Engineer: The target is the CARDB domain-containing protein from Luteolibacter pohnpeiensis, possibly just one domain of it: MGALLWEVFLTDSKTADLTISLGNPTTLNGNTRIPVFLRNLGKKSAENIQIEVLAEPDQKSELTIDFIARGSKAEATAVFHGTIPRNAMSAQITGYQND

The starting antibody Fv, numbered sequentially along each chain: VH: EVQLVESGGGLVQPGRSLTLSCGASGFYFRLRTMHWVRQAPGKGLEWVSGINPRGDNTGYADSVKGRFIISRDNAKNSLYLHMRSLTAEDTALYYCAKTEPQIEDGGIILDYWGQGTLVTVSS VL: QSVLTQPPSVSAAPGQKVAISCSGSTSNIGVLGVSWYQQFPGTAPKLLLYDNNKRPSGIPDRFSGSKSGTSATLGITGLQTGDEAVYFCSTWDYKLAAVLFGGGTKLTVL

Modelled complex:
Amino acid sequence: MGALLWEVFLTDSKTADLTISLGNPTTLNGNTRIPVFLRNLGKKSAENIQIEVLAEPDQKSELTIDFIARGSKAEATAVFHGTIPRNAMSAQITGYQND
Amino acid sequence: EVQLVESGGGLVQPGRSLTLSCGASGFYFRLRTMHWVRQAPGKGLEWVSGINPRGDNTGYADSVKGRFIISRDNAKNSLYLHMRSLTAEDTALYYCAKTEPQIEDGGIILDYWGQGTLVTVSS
Amino acid sequence: QSVLTQPPSVSAAPGQKVAISCSGSTSNIGVLGVSWYQQFPGTAPKLLLYDNNKRPSGIPDRFSGSKSGTSATLGITGLQTGDEAVYFCSTWDYKLAAVLFGGGTKLTVL
């Protein structure tokens, strides 16, 4: 999803412009780990960034990143049970605050 | 196999409304951002609208804002475009396309496209 | 006029090479990945390259891409008559909150 539409919900032109993407999953001991990458393209820092990662058929991981400075990147990891291919997962930013 | 099948196009008079549909299969529709892209006869590609997986974040090209509404029904694996106040400038082949998330640069990737449904707006 | 600027046409002989440029800005190509699409007459566009230079499965390595500053380039070597098509660049513009396409470049293989 993730990169196109989060900015449409921003009602304040001074808010950070965040992108989100998924990396390549790895599987170890029956679990799947997937990196989640964020970039702040905007003019302001973003704080308390809420992220939702979904995995088919019924798993959800909620992540928080405390802070991303303007022009900077951040990474988090979601973990799911089972072997889950990348195409069965999605990530979205569900909220954040400007500094 | 990914399949995207658009329908609902046709000939309409200016000022009228039309709803396009796109049926999707072969991928987890509820997890993917979906887009409408149009192409006027003999012209280039123009992004029209996009919608996130939850359906709560939408975007529109300036040329269609206030007239077009994108929506989705994840239970039916269906994407919709409700078009109002149509003009001759809306005449185009309308494609449904899906996004695949990619690592690193955060760009937009329309990895599968339907064959399009033709909308002709003419008196 | 397109925000992403492409030459309207390019041509070269079979076996030769061409480069197709796409010029954008700091709010799009300068900070975000570029995709390229190939469109044959009467068909839907097909993803050719993504993330500037990555090829989906089935795209031969004679198709390549690069980015420098606010410009991207599609390179095609070993031209074949089957490469005649229109080529579009595309990226997100975070200030316009829109997906952009270039105007398209028609490749003729003579």
């Amino acid at each position: 999803m993730g990169a196109l539409l989060w900015e449409v919900f921003l009602t304040d032109s001074k808010t950070a412009d965040l992108t989100i993407s998924l990396g390549n999953p790895t599987t170890l001991n029956g679990n799947t780990r997937i990196p989640v990458f964020l970039r702040n393209l905007g003019k302001k820092s973003a704080e308390n960034i809420q992220i939702e990662v979904l995995a088919e058929p019924d798993q959800k991981s909620e992540l928080t990143i405390d802070f991303i400075a303007r022009g900077s990147k951040a990474e988090a990891t979601a973990v799911f049970h089972g072997t889950i291919p990348r195409n069965a997962m999605s990530a979205q930013i569900t909220g954040y605050q400007n500094d | 196999e990914v399949q995207l099948v658009e329908s609902g196009g046709g000939l309409v008079q200016p000022g009228r409304s039309l709803t396009l549909s796109c049926g999707a299969s072969g991928f987890y529709f509820r997890l993917r951002t979906m887009h409408w892209v149009r192409q006027a006869p003999g012209k280039g590609l123009e992004w029209v609208s996009g919608i996130n997986p939850r359906g709560d974040n939408t975007g529109y090209a300036d040329s269609v804002k206030g007239r077009f509404i994108i929506s989705r029904d994840n239970a039916k694996n269906s994407l919709y475009l409700h078009m109002r106040s149509l003009t001759a400038e809306d005449t185009a082949l309308y494609y449904c396309a899906k996004t695949e998330p990619q690592i690193e640069d955060g760009g937009i990737i329309l990895d599968y496209w339907g064959q399009g449904t033709l909308v002709t707006v003419s008196s | 006029q397109s925000v992403l600027t492409q030459p309207p046409s390019v041509s070269a002989a079979p076996g030769q090479k061409v480069a197709i440029s796409c010029s954008g800005s700091t709010s799009n190509i300068g900070v975000l990945g570029v995709s390229w699409y190939q469109q044959f007459p009467g068909t839907a566009p097909k993803l050719l390259l993504y993330d500037n230079n990555k090829r989906p499965s089935g795209i031969p390595d004679r198709f390549s891409g690069s980015k420098s500053g606010t410009s991207a380039t599609l390179g095609i070597t070993g031209l074949q008559t089957g490469d005649e098509a229109v080529y579009f660049c595309s990226t997100w513009d975070y200030k316009l909150a829109a997906v952009l396409f270039g105007g398209g470049t028609k490749l003729t293989v003579l």

Analyst: Nothing here is measured: every structure and every effect on binding is a model's prediction.

Engineer: What happens with heavy p.Arg30Ala + heavy p.Gly107Tyr, in CDR-H1 and CDR-H3?

Analyst: The pair is predicted to weaken binding greatly, so the starting design remains the running best. Heavy Arg30 forms a salt bridge with target Glu56 and a hydrogen bond to the backbone of target Pro57, neither of which alanine's side chain can make. Heavy Gly107 has no stable contact, but tyrosine could crowd the loop. The variant cannot be placed reliably on the target, and either swap might be responsible.

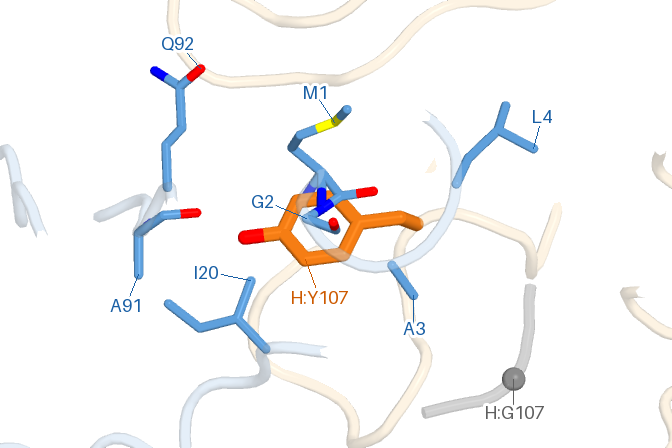
Heavy p.Gly107Tyr overlaid on the starting pose near target Leu4, Ile20 and Gln92, with the old side chain gray, the new one orange and target residues blue. Only one of the repeated predictions is pictured each time, with dashes for its possible hydrogen bonds; some don't hold up in repeat predictions, and the text doesn't count them.

Engineer: And heavy p.Asn57Arg, in CDR-H2?

Analyst: Predicted binding is essentially unchanged, and the swap is dropped. Heavy Asn57 only grazes target Phe9, whereas the longer arginine rests against target Leu10 and hydrogen-bonds to the backbone of target Thr94. The pose moves, though, and heavy Pro53 loses contact with target Gln92, so gains and losses may cancel.

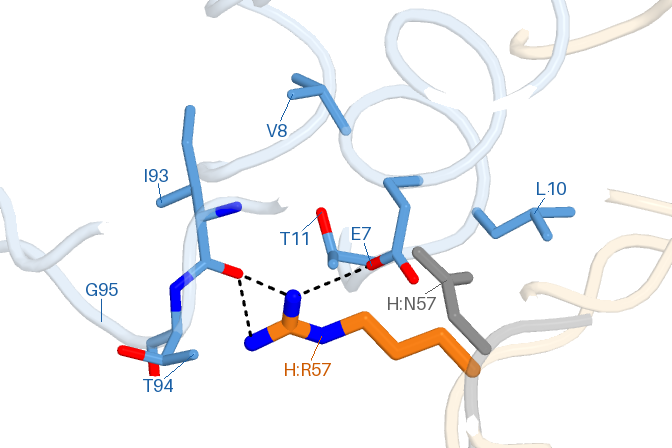
Heavy p.Asn57Arg with target Glu7, Leu10 and Thr94.

Engineer: What about heavy p.Arg54Tyr, in the same loop?

Analyst: It is predicted to leave binding about level and is not kept. Heavy Arg54 forms a salt bridge with target Glu52 and lies against target Gln92. In a shifted pose, tyrosine hydrogen-bonds to Glu52 and sits against target Glu52, Leu54 and Gln92. That seems an even trade for the charge pair.

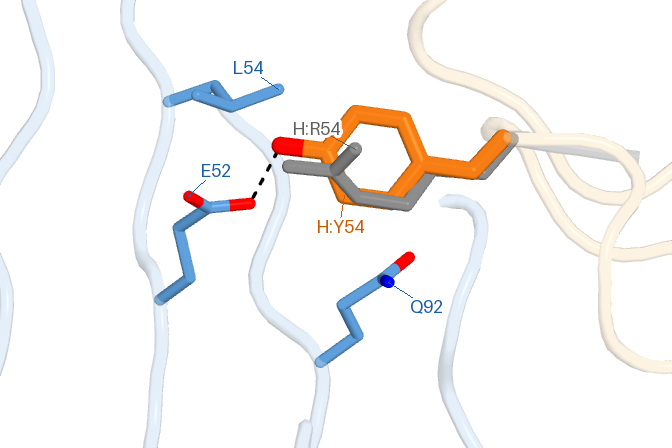
Heavy p.Arg54Tyr with target Glu52, Leu54 and Gln92.

Engineer: How does heavy p.Asp56Ser + light p.Leu32Pro fare?

Analyst: This design is predicted to weaken binding sharply and is set aside. Beforehand, heavy Asp56 in CDR-H2 just brushes target Phe9, and light Leu32 in CDR-L1 skims target Thr19, Arg39 and Leu41. Afterwards, no dependable pose emerges. Such faint contacts hardly explain the loss. Proline might distort CDR-L1, but its effect cannot be separated from the serine's.

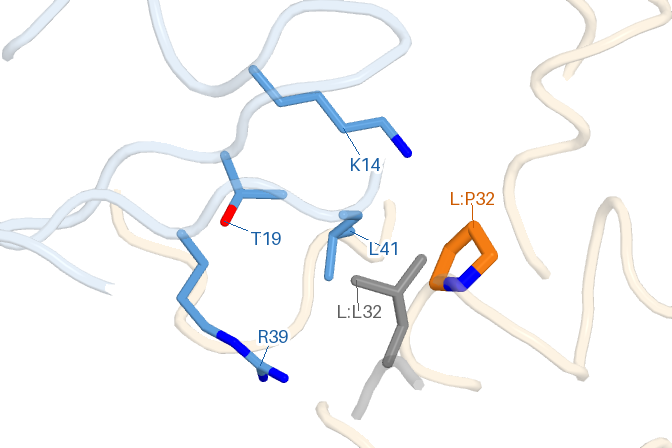
Light p.Leu32Pro with target Thr19, Arg39 and Leu41.

Engineer: What does heavy p.Ile103Tyr do in CDR-H3?

Analyst: It is predicted to strengthen binding, and the design becomes the running best. Heavy Ile103 lies against target Gly23. With tyrosine, the pose adjusts and the side chain settles against target Arg86, a loop residue already engaged by heavy Glu100 and Pro101. An aromatic ring offers arginine a broad, flat surface, which may account for the gain.

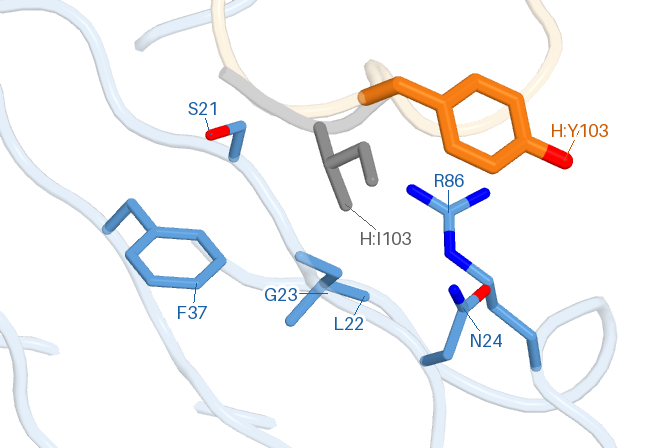
Heavy p.Ile103Tyr with target Ser21, Gly23, Phe37 and Arg86.

Engineer: On that background, what about light p.Pro56Ala, in CDR-L2?

Analyst: No real change in binding is predicted, so the proline stays. Neither residue makes lasting contact with the target. Elsewhere, the backbone of heavy Tyr103 picks up a hydrogen bond to target Ser21, without apparent benefit.

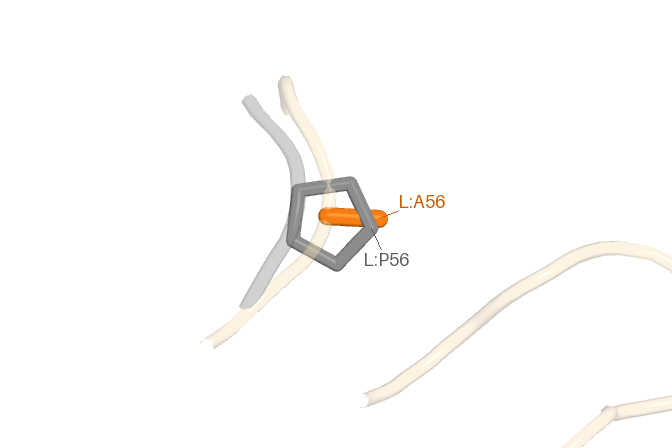
Light p.Pro56Ala, with no target residue near enough to draw.

Engineer: And light p.Ala97Thr, in CDR-L3?

Analyst: Binding is expected to stay much the same, and the running best stands. The pose shifts, but threonine, like alanine, finds no consistent partner on the target, so its hydroxyl seems to add nothing there.

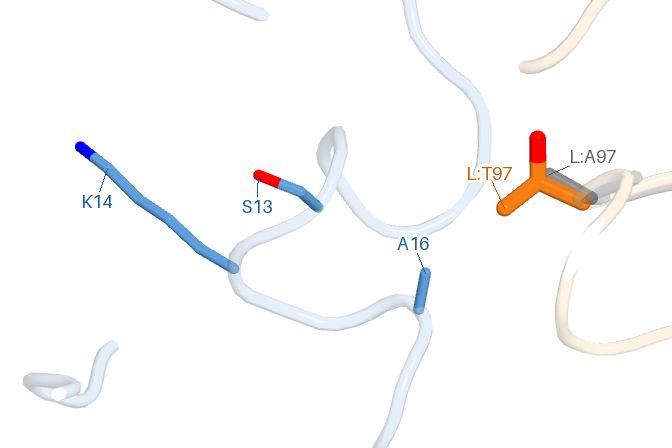
Light p.Ala97Thr with target Ser13, Lys14 and Ala16.

Engineer: What comes of heavy p.Gln102Pro, in CDR-H3?

Analyst: The swap is predicted to strengthen binding and joins heavy Tyr103 in the running best. Heavy Gln102 uses its backbone to hydrogen-bond with target Arg86 and the backbone of target Leu22. Proline preserves those bonds and nestles against target Ser21. Heavy Pro101 now meets target Leu22, and the heavy Tyr103 backbone bonds to Ser21, although heavy Asn52 and Pro53 let go of target Gln92. Proline's ring plausibly holds the loop in a shape that fits this target strand.

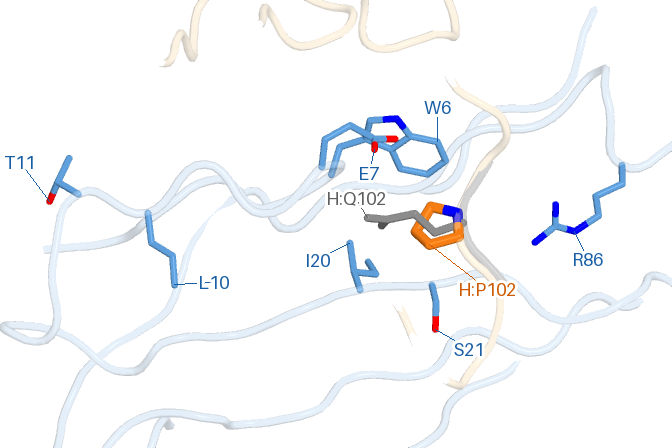
Heavy p.Gln102Pro with target Ile20, Ser21 and Arg86.

Engineer: What about heavy p.Tyr28Asn + light p.Tyr94Leu, in CDR-H1 and CDR-L3?

Analyst: Together they are predicted to weaken binding severely, and neither is kept. Heavy Tyr28 covers target Glu56, Asn87 and Ala88. Asparagine stays against Glu56 and bonds to the Asn87 backbone, but gives up the other packing. Light Tyr94 lies against target Asp17 and Leu41 and hydrogen-bonds to the Leu41 backbone, while leucine offers only nonpolar contact with target Leu10 and Leu41. Heavy Asn57 also reaches target Leu5. Losing the rings probably outweighs these additions, though this design cannot apportion the cost.

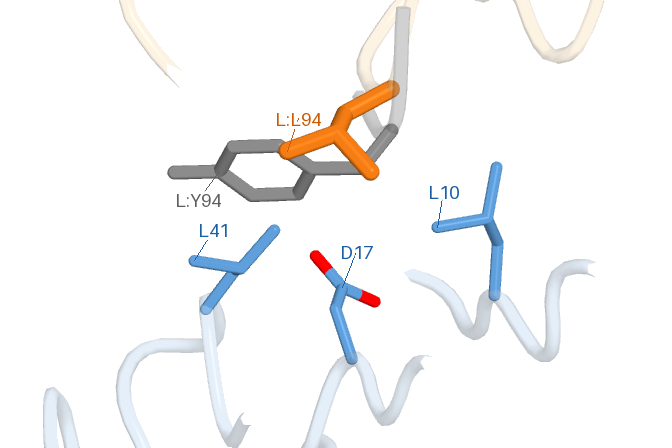
Light p.Tyr94Leu with target Leu10, Asp17 and Leu41.

Engineer: And light p.Tyr94Glu by itself?

Analyst: That is predicted to weaken binding, so the tyrosine stays. Its packing and its hydrogen bond to the target Leu41 backbone disappear, and glutamate puts a negative charge beside target Asp17. Light Val31 also loses contact with Leu41. Repulsion likely compounds the loss of the ring.

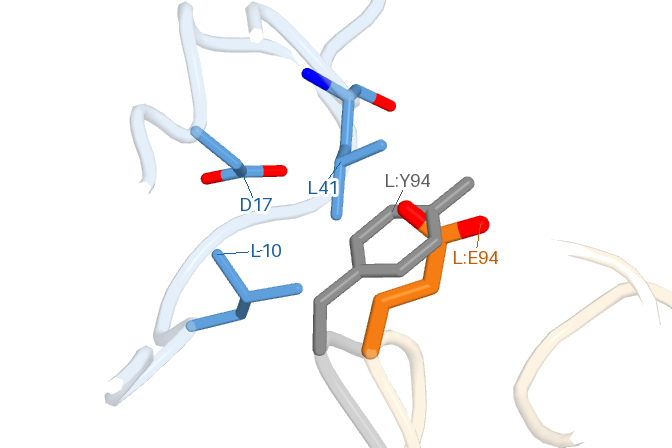
Light p.Tyr94Glu with target Leu10, Asp17 and Leu41.

Engineer: How about heavy p.Asp56Ser + light p.Tyr94Asn?

Analyst: The combination is predicted to weaken binding and is not carried forward. Heavy position 56 has no persistent contact with either residue. In a shifted pose, light Asn94 touches target Asp17 and Leu41 and hydrogen-bonds to Asp17, but lacks tyrosine's bond to the Leu41 backbone. Leucine and glutamate lack it too, suggesting that tyrosine's reach and hydroxyl matter, although a contribution from the serine cannot be excluded.

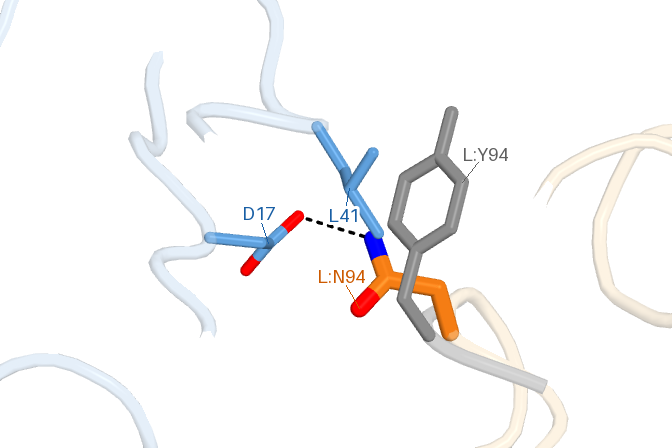
Light p.Tyr94Asn with target Asp17 and Leu41.

Engineer: What does heavy p.Tyr28Lys do alone?

Analyst: It is predicted to weaken binding by a wide margin, leaving the running best in place. Lysine still touches target Glu56, but forms no salt bridge despite the opposite charge, and it loses tyrosine's contact with target Asn87 and Ala88. Asparagine also gives up that packing, so this site seems to favor a broad ring spanning the target's loops.

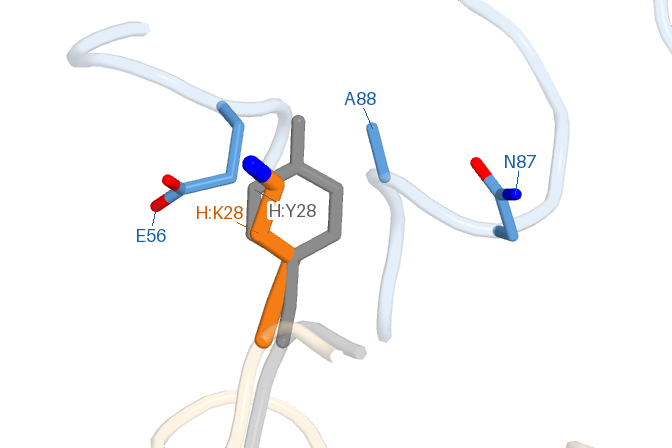
Heavy p.Tyr28Lys with target Glu56, Asn87 and Ala88.

Engineer: Back in CDR-H2, what about heavy p.Arg54Gln?

Analyst: Predicted binding holds roughly steady, and the swap is not adopted. The salt bridge to target Glu52 goes, the pose moves, and glutamine only brushes target Gln92. The bridge apparently contributes little overall, perhaps because water competes for those charges.

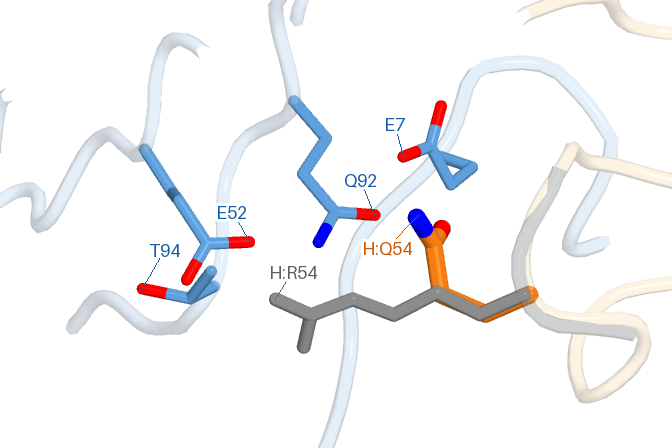
Heavy p.Arg54Gln with target Glu52, Gln92 and Thr94.

Engineer: And heavy p.Arg54Ile?

Analyst: It is predicted to make little difference and is also left out. Isoleucine gives up the bridge to target Glu52 and merely grazes target Gln92, while heavy Asn57 comes away from target Phe9 as the pose shifts. Charged, polar, aromatic and aliphatic residues all appear tolerated at heavy position 54.

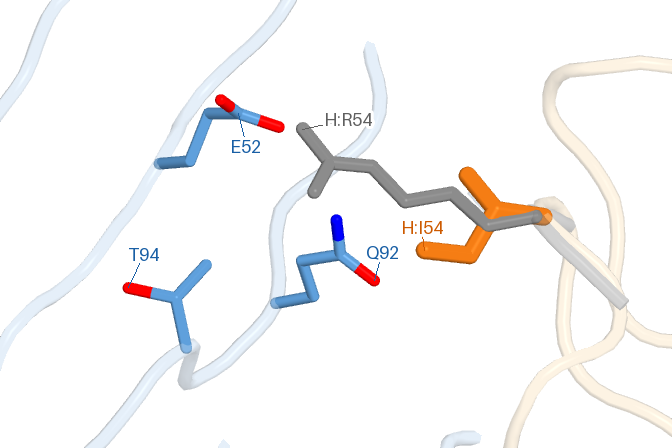
Heavy p.Arg54Ile with target Glu52, Gln92 and Thr94.

Engineer: What happens with heavy p.Pro53Ile + heavy p.Arg54Tyr?

Analyst: The pair is predicted to strengthen binding, and both swaps enter the running best. Heavy Pro53 has no regular contact by this stage, whereas isoleucine rests against target Gln92. Heavy Tyr54 replaces the salt bridge to target Glu52 with a hydrogen bond. Restored contact with Gln92 may be what helps, since the tyrosine alone is neutral in an earlier design. That background differs, however, and isoleucine never appears alone at position 53, so the credit stays with the pair.

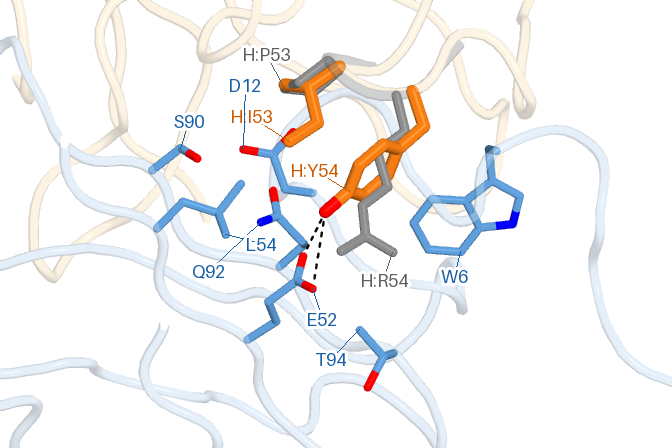
Heavy p.Pro53Ile + heavy p.Arg54Tyr with target Glu52, Leu54, Ser90 and Gln92.

Engineer: What about heavy p.Gly59Phe, further along CDR-H2?

Analyst: No appreciable effect on binding is predicted, so the glycine remains. It makes glancing contact with target Phe9, and the much larger phenylalanine finds no stable partner. Heavy Tyr54 gains packing against target Glu52 and Gln92, with no evident net benefit.

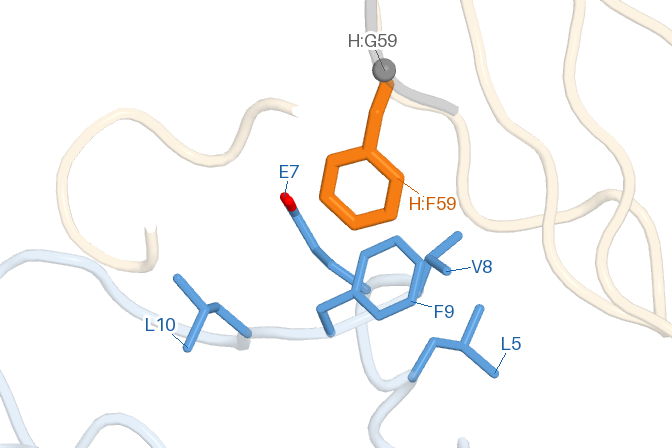
Heavy p.Gly59Phe with target Glu7, Phe9 and Leu10.

Engineer: And heavy p.Thr58Leu, next door?

Analyst: Binding is predicted to be about the same, and the running best is unchanged. Heavy Thr58 skims target Phe9, and leucine makes no sustained contact. Extra hydrophobic bulk here seems to find nothing to grip.

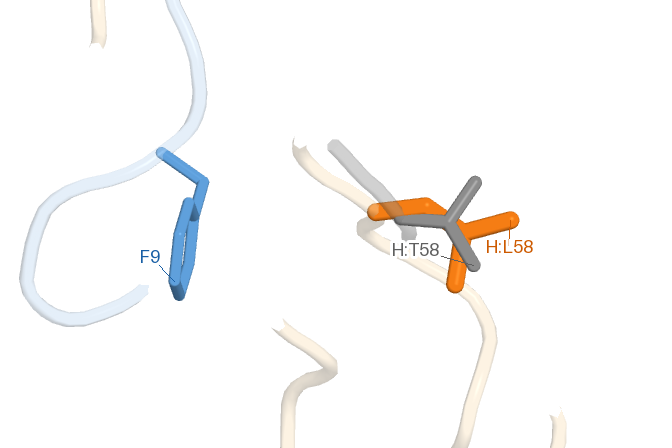
Heavy p.Thr58Leu with target Phe9.

Engineer: Which design is best overall?

Analyst: The one carrying heavy p.Pro53Ile + p.Arg54Tyr + p.Gln102Pro + p.Ile103Tyr, with the original light chain. Together these swaps are predicted to strengthen binding greatly over the start, and the interface is modelled with confidence.

Its sequence is: VH: EVQLVESGGGLVQPGRSLTLSCGASGFYFRLRTMHWVRQAPGKGLEWVSGINIYGDNTGYADSVKGRFIISRDNAKNSLYLHMRSLTAEDTALYYCAKTEPPYEDGGIILDYWGQGTLVTVSS VL: QSVLTQPPSVSAAPGQKVAISCSGSTSNIGVLGVSWYQQFPGTAPKLLLYDNNKRPSGIPDRFSGSKSGTSATLGITGLQTGDEAVYFCSTWDYKLAAVLFGGGTKLTVL

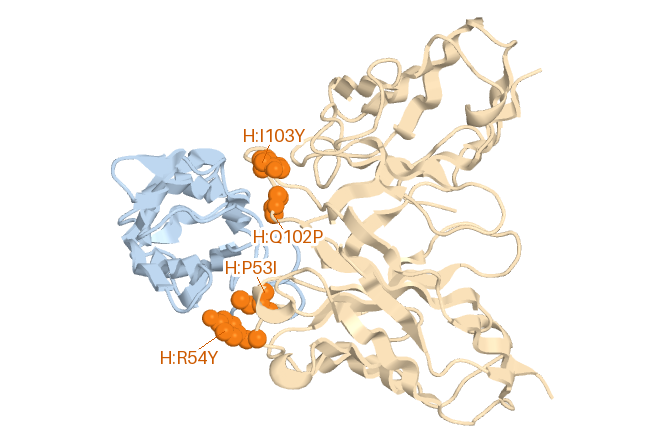
The whole final complex, with the target pale blue, the binder pale orange and side chains that differ from the start as orange spheres.

Engineer: So what does this target want from a binder?

Analyst: The predictions favor a CDR-H3 fitted to target Ser21, Leu22 and Arg86. That means rigid prolines at heavy 101 and 102 presenting their backbone for hydrogen bonds, an aromatic heavy Tyr103 against Arg86, and an acidic heavy Glu100 pairing with that arginine.

They also favor keeping tyrosine at heavy 28, over target Glu56 and Ala88, and at light 94, against target Leu41. In CDR-H2, they favor heavy Ile53 against target Gln92 together with heavy Tyr54 bonding to target Glu52, though position 54 alone is permissive.

Other modelled contacts support these, but their individual worth is untested. Heavy Arg30 pairs with target Glu56, heavy Leu31 fills a patch around target Leu54 and Met89, and heavy Arg32 bonds to the target backbone around Asn87. Light Val31 and Leu32 flank target Leu41, while heavy Thr33 and light Trp92 meet target Phe9.

The predictions argue against giving up the rings at heavy 28 and light 94, and against negative charge beside target Asp17. They also warn against the paired swaps that remove heavy Arg30 while enlarging heavy Gly107, or put proline at light 32 alongside serine at heavy 56. Larger side chains at heavy 57 to 59, and the swaps at light 56 and 97, bring no predicted gain.